# Minibinder substitutions against an Aspergillaceae ketoreductase (KR) domain-containing protein

Target sequence: MSNTSHDFIPDLTGKVAIVTGGHTGLGFGTSIELAKHGARVYIASRSGTEFKAAERDILSECPDADVRFLMLDLADLNNVREAAKMFAQ

Starting binder: PSYSEEEIEELVDLLLSILKNVDIALFDIELELEEAERFAEVFAERLGGEEAVFPPKEDGKEYRVFIFKEDNTVKLEFRRDGDRFSVSFRYPPQ

In silico complex, binder last:
């Protein structure tokens, strides 16, 4: 509701973020705040379905947000290996 | 999930690889206490920081561990969630 909170978050244009659990709870709040300030936010989870719901909510509030799904489960080492390959470029 | 010591080492190395290429990361992982202690020790070893210290409180509440790399800062926070520990860390941008 309050717009004054953006004074404490700098412009993040050109920055890249990863947030595990970024589709719900505290992670969602973090994801939307970072996206509202221009970051590309990879929302990391095991569930693409809940990502789509979170993406819809974020885009309804911030149509220019750049949010991406990242399949990342830190309890699955093969999945972590694949994510590391993605970001090693 | 239960990780061997070798798997914890690989996990840390993989996360550090990811962290080199992003500006902001919020990672949460749930580990048993011994796994979390090993995780923090490996992070400290790789980053050249102080060893993690886990002074348990009598009620088993939250532990906070700060591990610093001299040219970068990584903060690890351990939180008790029922019978498990959650590990959260951030890698601040340069």
């Amino acid at each position: 509701m309050s717009n004054t909170s953006h004074d404490f978050i700098p412009d993040l244009t050109g920055k890249v973020a990863i947030v595990t659990g970024g589709h719900t709870g505290l992670g969602f709040g973090t994801s939307i705040e970072l996206a509202k300030h221009g970051a590309r936010v990879y929302i990391a989870s095991r569930s693409g379905t809940e990502f789509k719901a979170a993406e819809r909510d974020i885009l309804s509030e911030c149509p220019d947000a750049d949010v991406r799904f990242l399949m990342l489960d830190l309890a699955d080492l093969n999945n972590v290996r694949e994510a590391a390959k993605m970001f090693a470029q | 999930p239960s990780y061997s010591e070798e798997e914890i080492e690989e996990l840390v190395d993989l996360l550090l690889s990811i962290l080199k290429n992003v500006d902001i990361a919020l990672f949460d992982i749930e580990l048993e206490l011994e796994e979390a202690e090993r995780f923090a020790e490996v992070f400290a070893e790789r980053l050249g920081g102080e060893e993690a210290v886990f002074p348990p409180k009598e009620d088993g509440k939250e532990y906070r561990v700060f591990i610093f790399k001299e040219d970068n800062t990584v903060k690890l926070e351990f939180r008790r969630d029922g019978d498990r520990f959650s590990v959260s860390f951030r890698y601040p941008p340069q």

All structures and binding outcomes here are computed predictions, not measurements.

Mutant 1. L11A, L15F and D23T together rank far lower than the starting design, which remains the current lead. In that design, binder Leu11 packs against target Leu77 and Val80, Leu15 grazes target Leu74 and Val80, and Asp23 lies against target Lys15 while hydrogen bonding to the Val16 backbone. The mutant cannot be placed reliably on the target, so its contacts are unknown and no single substitution can be blamed.

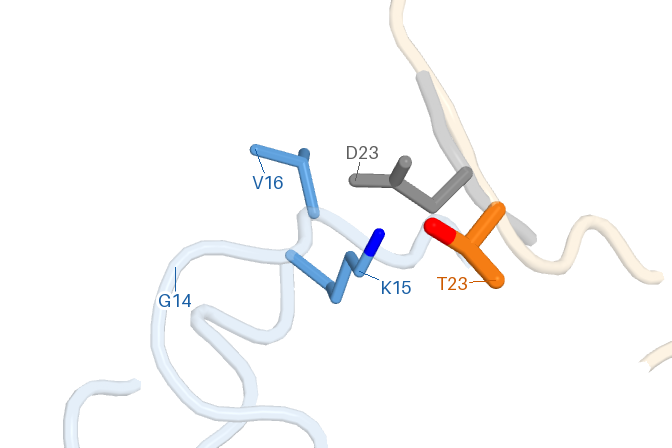
D23T beside target Gly14, Lys15 and Val16, with the old side chain in gray, the new one in orange and target residues in blue. Each close-up shows one of several predicted models, with close polar atoms joined by dashes; the discussion ignores those that don't recur across predictions.

Mutant 2. With I29M, V53A and F89L, the binder ranks higher, and this becomes the current lead. Met29, on the binder's first strand, rests against target Leu74 as isoleucine did. Positions 53 (in a loop) and 89 (on the fourth strand) make no lasting target contact before or after. The flexible, unbranched methionine may fit Leu74 better, but the gain could equally come from the other two substitutions.

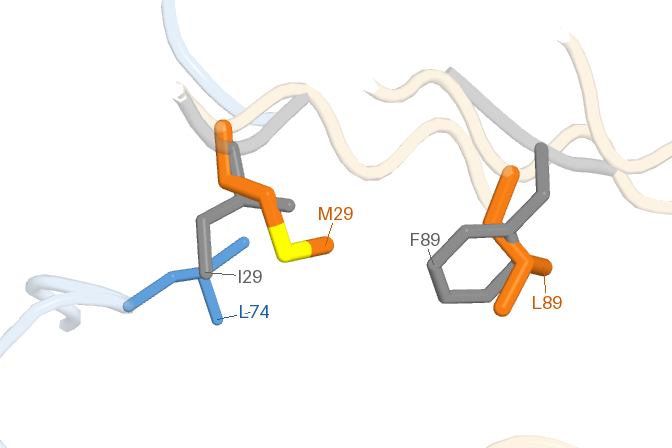
I29M and F89L, shown with target Leu74.

Mutant 3. P93A ranks higher than the current lead and is carried forward. Neither residue engages the target from this loop position near the binder's C-terminus. Removing proline frees the backbone and restores an amide hydrogen, which might suit the tail, but the contacts do not explain the gain.

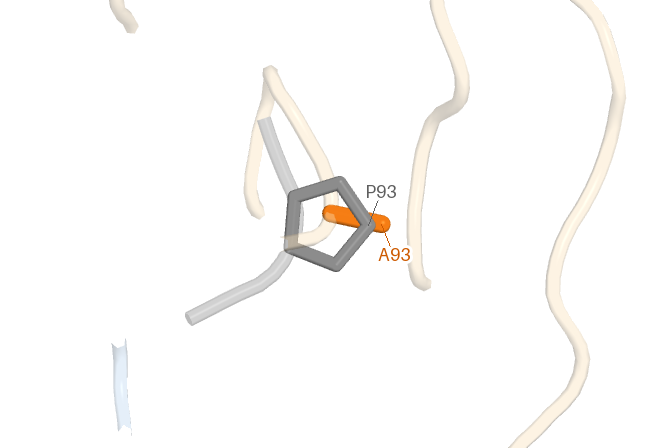
P93A, with no target residue close enough to draw.

Mutant 4. The combination of P1S, K69L and R90D ranks far lower. None of these binder positions holds a steady target contact in either the current lead or the mutant. Replacing Lys69 on the second strand and Arg90 on the fourth makes an already acidic binder more negative, which could disturb its sheet, though this is only an inference.

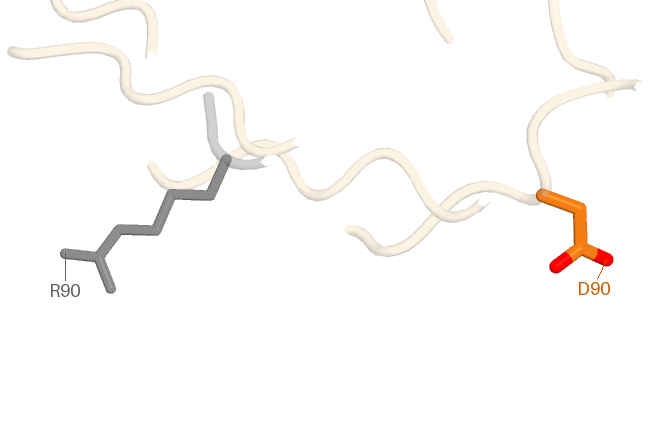
R90D, with the earlier binder laid onto the new pose and no target residue near enough to show.

Mutant 5. L19A alone ranks far lower. Position 19, on the binder's first helix, has no consistent contact with the target as leucine or alanine. Elsewhere, however, binder Tyr3 loses its packing and backbone hydrogen bond with target Leu77, and binder Phe27 leaves target Leu74. Leu19 probably helps hold the binder's contact surface in shape.

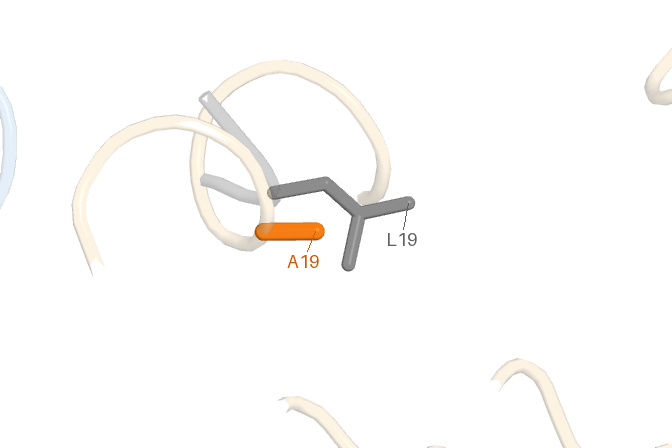
L19A, with no target residue within drawing range.

Mutant 6. Y3I, E10Y and I18F give a design that ranks far lower. Tyr3, in the binder's N-terminal loop, packs on target Ala75 and Leu77 and hydrogen bonds to the target backbone from Leu74 to Leu77; isoleucine keeps none of this. On the first helix, Tyr10 still meets target Leu77 but lacks the charge for Glu10's salt bridge to target Arg81. Binder Phe18 retains target Ala83 and Ala84 and also reaches target Ile18 and Phe87. The lost polar contacts may outweigh that extra packing, although the effects cannot be separated.

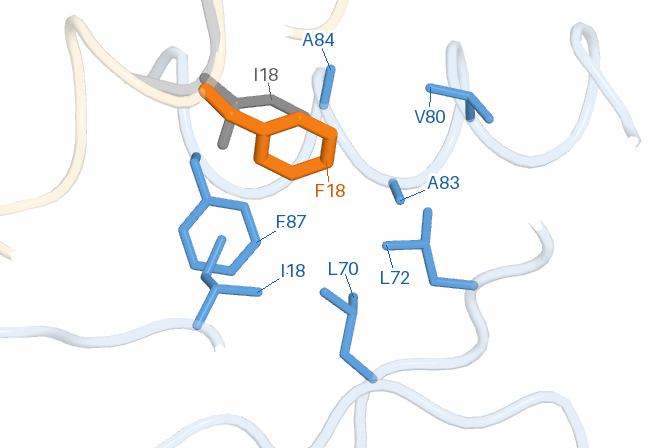
Binder I18F among target Ile18, Leu70, Leu72, Val80, Ala83, Ala84 and Phe87.

Mutant 7. V87A ranks lower. Binder position 87, on the fourth strand, stays out of the interface with either residue. Binder Pro1 gains contact with target Ala75, and binder Asn21 hydrogen bonds to the backbone of target Phe87, but these additions do not account for a drop. Alanine is smaller and favors strands less than valine, so the binder's sheet may be less well supported.

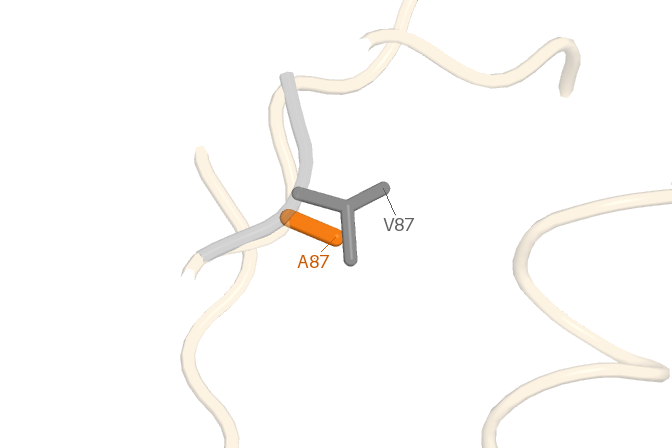
Binder V87A, with no target residue nearby to draw.

Mutant 8. F78I also ranks lower than the current lead. This position on the binder's third strand makes no persistent target contact in either form, so the interface offers no explanation. The smaller isoleucine may fill less of the binder's interior.

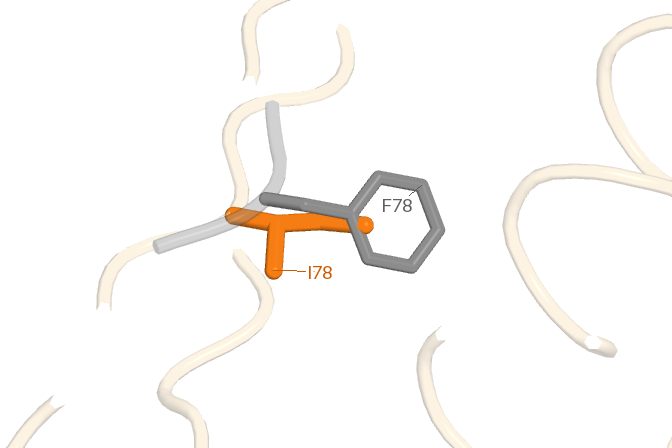
F78I, too far from the target for any of its residues to appear.

Mutant 9. Combining Y3W, A25L and L26V ranks far lower. Binder Trp3 packs on target Leu74 but gives up all of tyrosine's contacts, including the hydrogen bonds. On the first strand, Leu25 presses against target Ile18, which alanine only brushed. Val26 keeps the main-chain pairing with target Ile18 and Thr20 and the packing on target Val19 and Thr30, but loses a further hydrogen bond to Thr20. Binder Glu10 also leaves target Leu77. Small gains at binder Asn21 and Val22 apparently do not compensate.

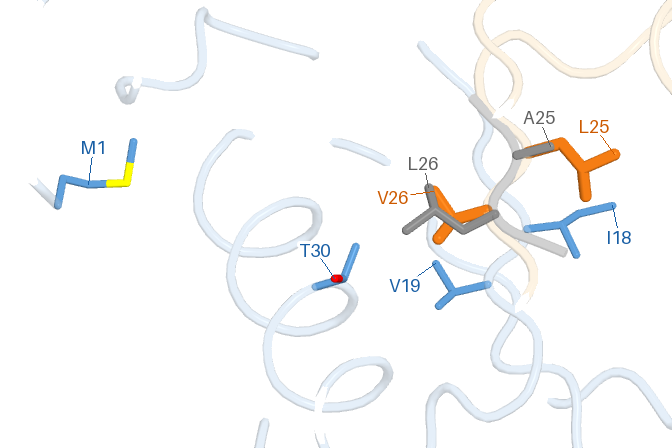
L26V and A25L with target Met1, Ile18, Val19 and Thr30.

Mutant 10. On its own, A25E ranks far lower. Like alanine, the glutamate only just reaches target Ile18, and a charge beside this hydrophobic residue is plausibly costly. Neighboring contacts shift too: binder Val22 trades target Val16 for Ala17, binder Asn21 gains a hydrogen bond to target Phe87, and binder Tyr3 loses its bond to target Leu77.

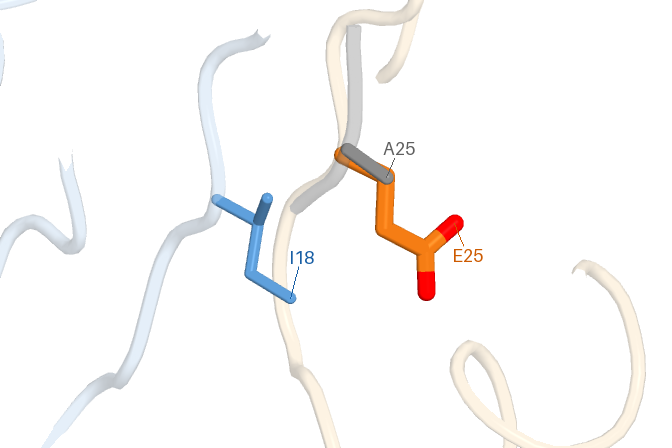
A25E next to target Ile18.

Mutant 11. The single substitution L15A ranks far lower. Leu15, on the binder's first helix, makes only glancing contact with target Leu74 and Val80, and alanine reaches neither. As with L19A, binder Tyr3 detaches from target Leu77. This suggests that Leu15 helps seat the helix and the loop before it, and matters more than its light contacts imply.

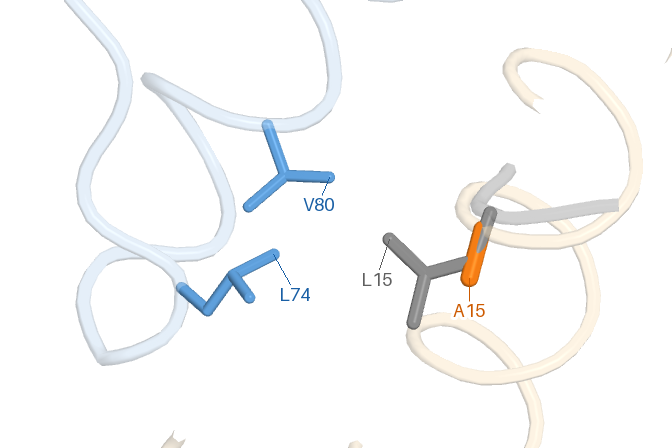
L15A near target Leu74 and Val80.

Mutant 12. A design with A25L, M29F and Q94S ranks far lower. Binder Leu25 again packs on target Ile18, while binder Phe27 loses its contact there, perhaps crowded out. Phe29 meets target Leu74 as methionine did, and Pro1 picks up target Ala75. The binder's last residue stays uninvolved. Both mutants containing A25L fare poorly, but neither isolates it.

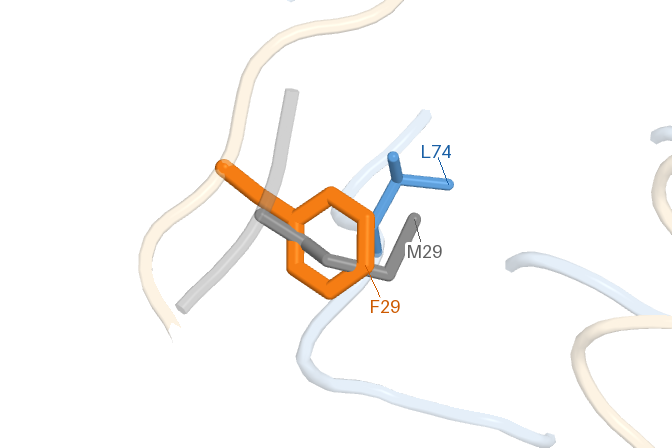
M29F beside target Leu74.

Mutant 13. Y3E, E10F and A93P together rank far lower. Binder Glu3 keeps none of tyrosine's hold on the target loop and Leu77. Binder Phe10 preserves the packing on target Leu77 but cannot form the salt bridge with Arg81. Pro93, still out of contact, undoes the favorable substitution of mutant 3. Any of these could contribute.

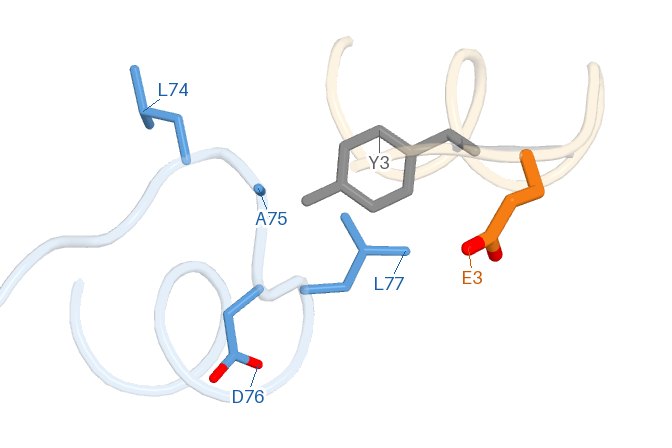
Y3E with target Leu74, Ala75, Asp76 and Leu77.

Mutant 14. L11A, now by itself, ranks far lower. Binder Leu11 lies against Leu77 and Val80 on the target helix, whereas alanine scarcely reaches Leu77 and misses Val80. Binder Phe27 also loses target Leu74, although binder Ile18 gains target Phe87. The short side chain probably leaves a gap in this hydrophobic patch, which may also have contributed to the result of mutant 1.

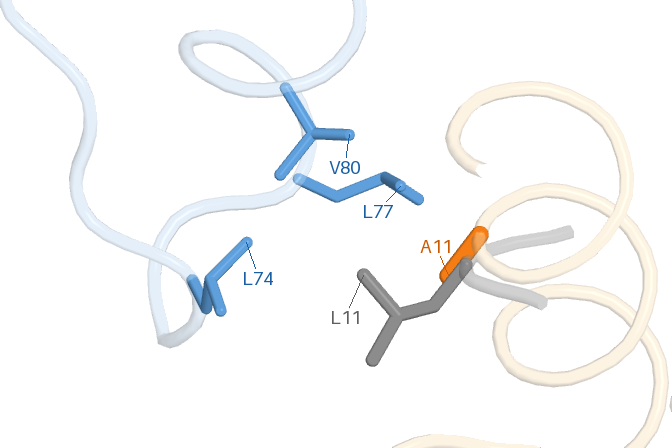
L11A facing target Leu74, Leu77 and Val80.

Mutant 15. With E7P, V22Q and F27E, the design ranks far lower. In the current lead, binder Glu7 rests on target Leu77, Val22 on target Val16, Ile18 and Phe87, and Phe27 on target Ile18, Thr20 and Leu74. No dependable pose emerges for the mutant. Proline may distort the first helix, while glutamine and glutamate bring polar groups to largely hydrophobic sites.

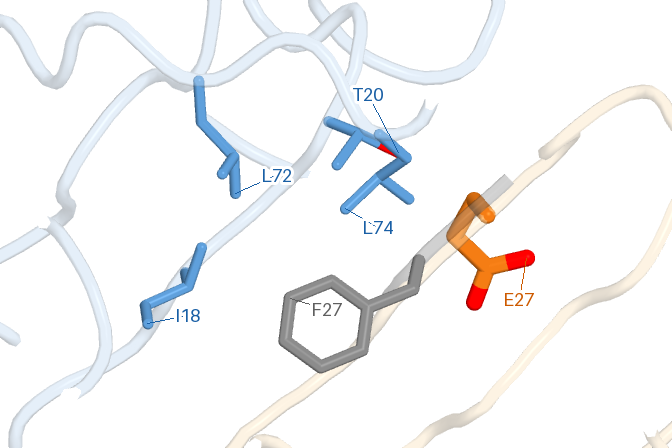
F27E, with the mutant laid onto the earlier design's pose, near target Ile18, Thr20, Leu72 and Leu74.

Mutant 16. Q94F ranks lower. Neither glutamine nor phenylalanine at the binder's C-terminus settles against the target. The ring adds hydrophobic surface without finding a steady partner, but the contacts leave the drop unexplained.

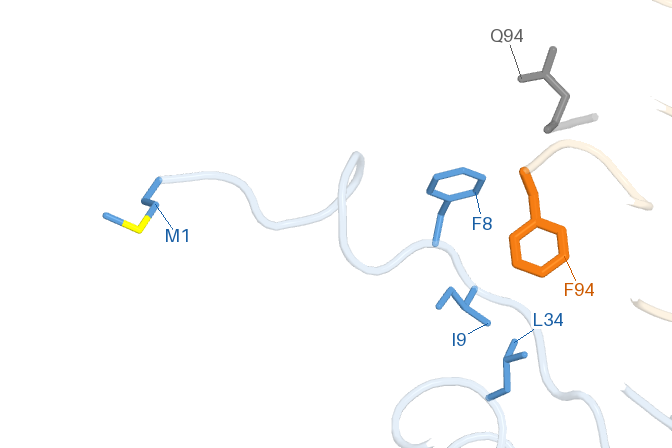
Q94F with target Met1, Phe8, Ile9 and Leu34.

The best design overall is mutant 3, which carries I29M, V53A, F89L and P93A. It ranks far higher than the start and has a confidently predicted interface.

Final binder: PSYSEEEIEELVDLLLSILKNVDIALFDMELELEEAERFAEVFAERLGGEEAAFPPKEDGKEYRVFIFKEDNTVKLEFRRDGDRFSVSLRYPAQ

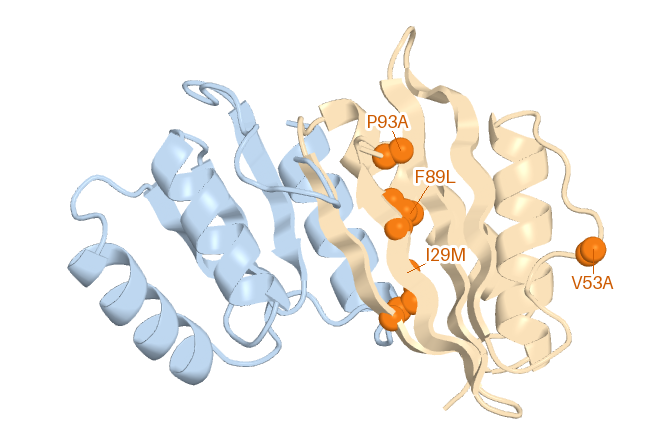
The final complex, with the target in pale blue, the binder in pale orange and side chains that differ from the start as orange spheres.

Against this target, the predictions favor a binder that pairs a strand with target Val16 to Thr20 and lays a helix along target Leu77 to Phe87. Binder Asp23, Ile24, Leu26 and Asp28 supply the backbone hydrogen bonds, while hydrophobic Val22, Ile24, Leu26, Phe27 and Met29 cover the target strand and nearby residues such as Leu34 and Leu74. On the binder helix, Leu11, Leu14 and Ile18 provide aliphatic packing against target Leu77, Val80, Ala83 and Ala84, and acidic Glu10 pairs with target Arg81. Tyrosine at binder position 3 hydrogen bonds to the target backbone at residues 74 to 77, which isoleucine, tryptophan and glutamate do not do. Substitutions at positions 3 and 10, however, appear only in combinations.

The predictions also favor keeping binder Leu15, Leu19, Phe78 and Val87, despite little or no target contact, and prefer alanine to proline at 93. They argue against trimming Leu11, Leu15 or Leu19 to alanine, and against glutamate at 25 or phenylalanine at 94. Small alanine remains the best-supported residue at 25, and added contacts alone do not ensure a higher rank.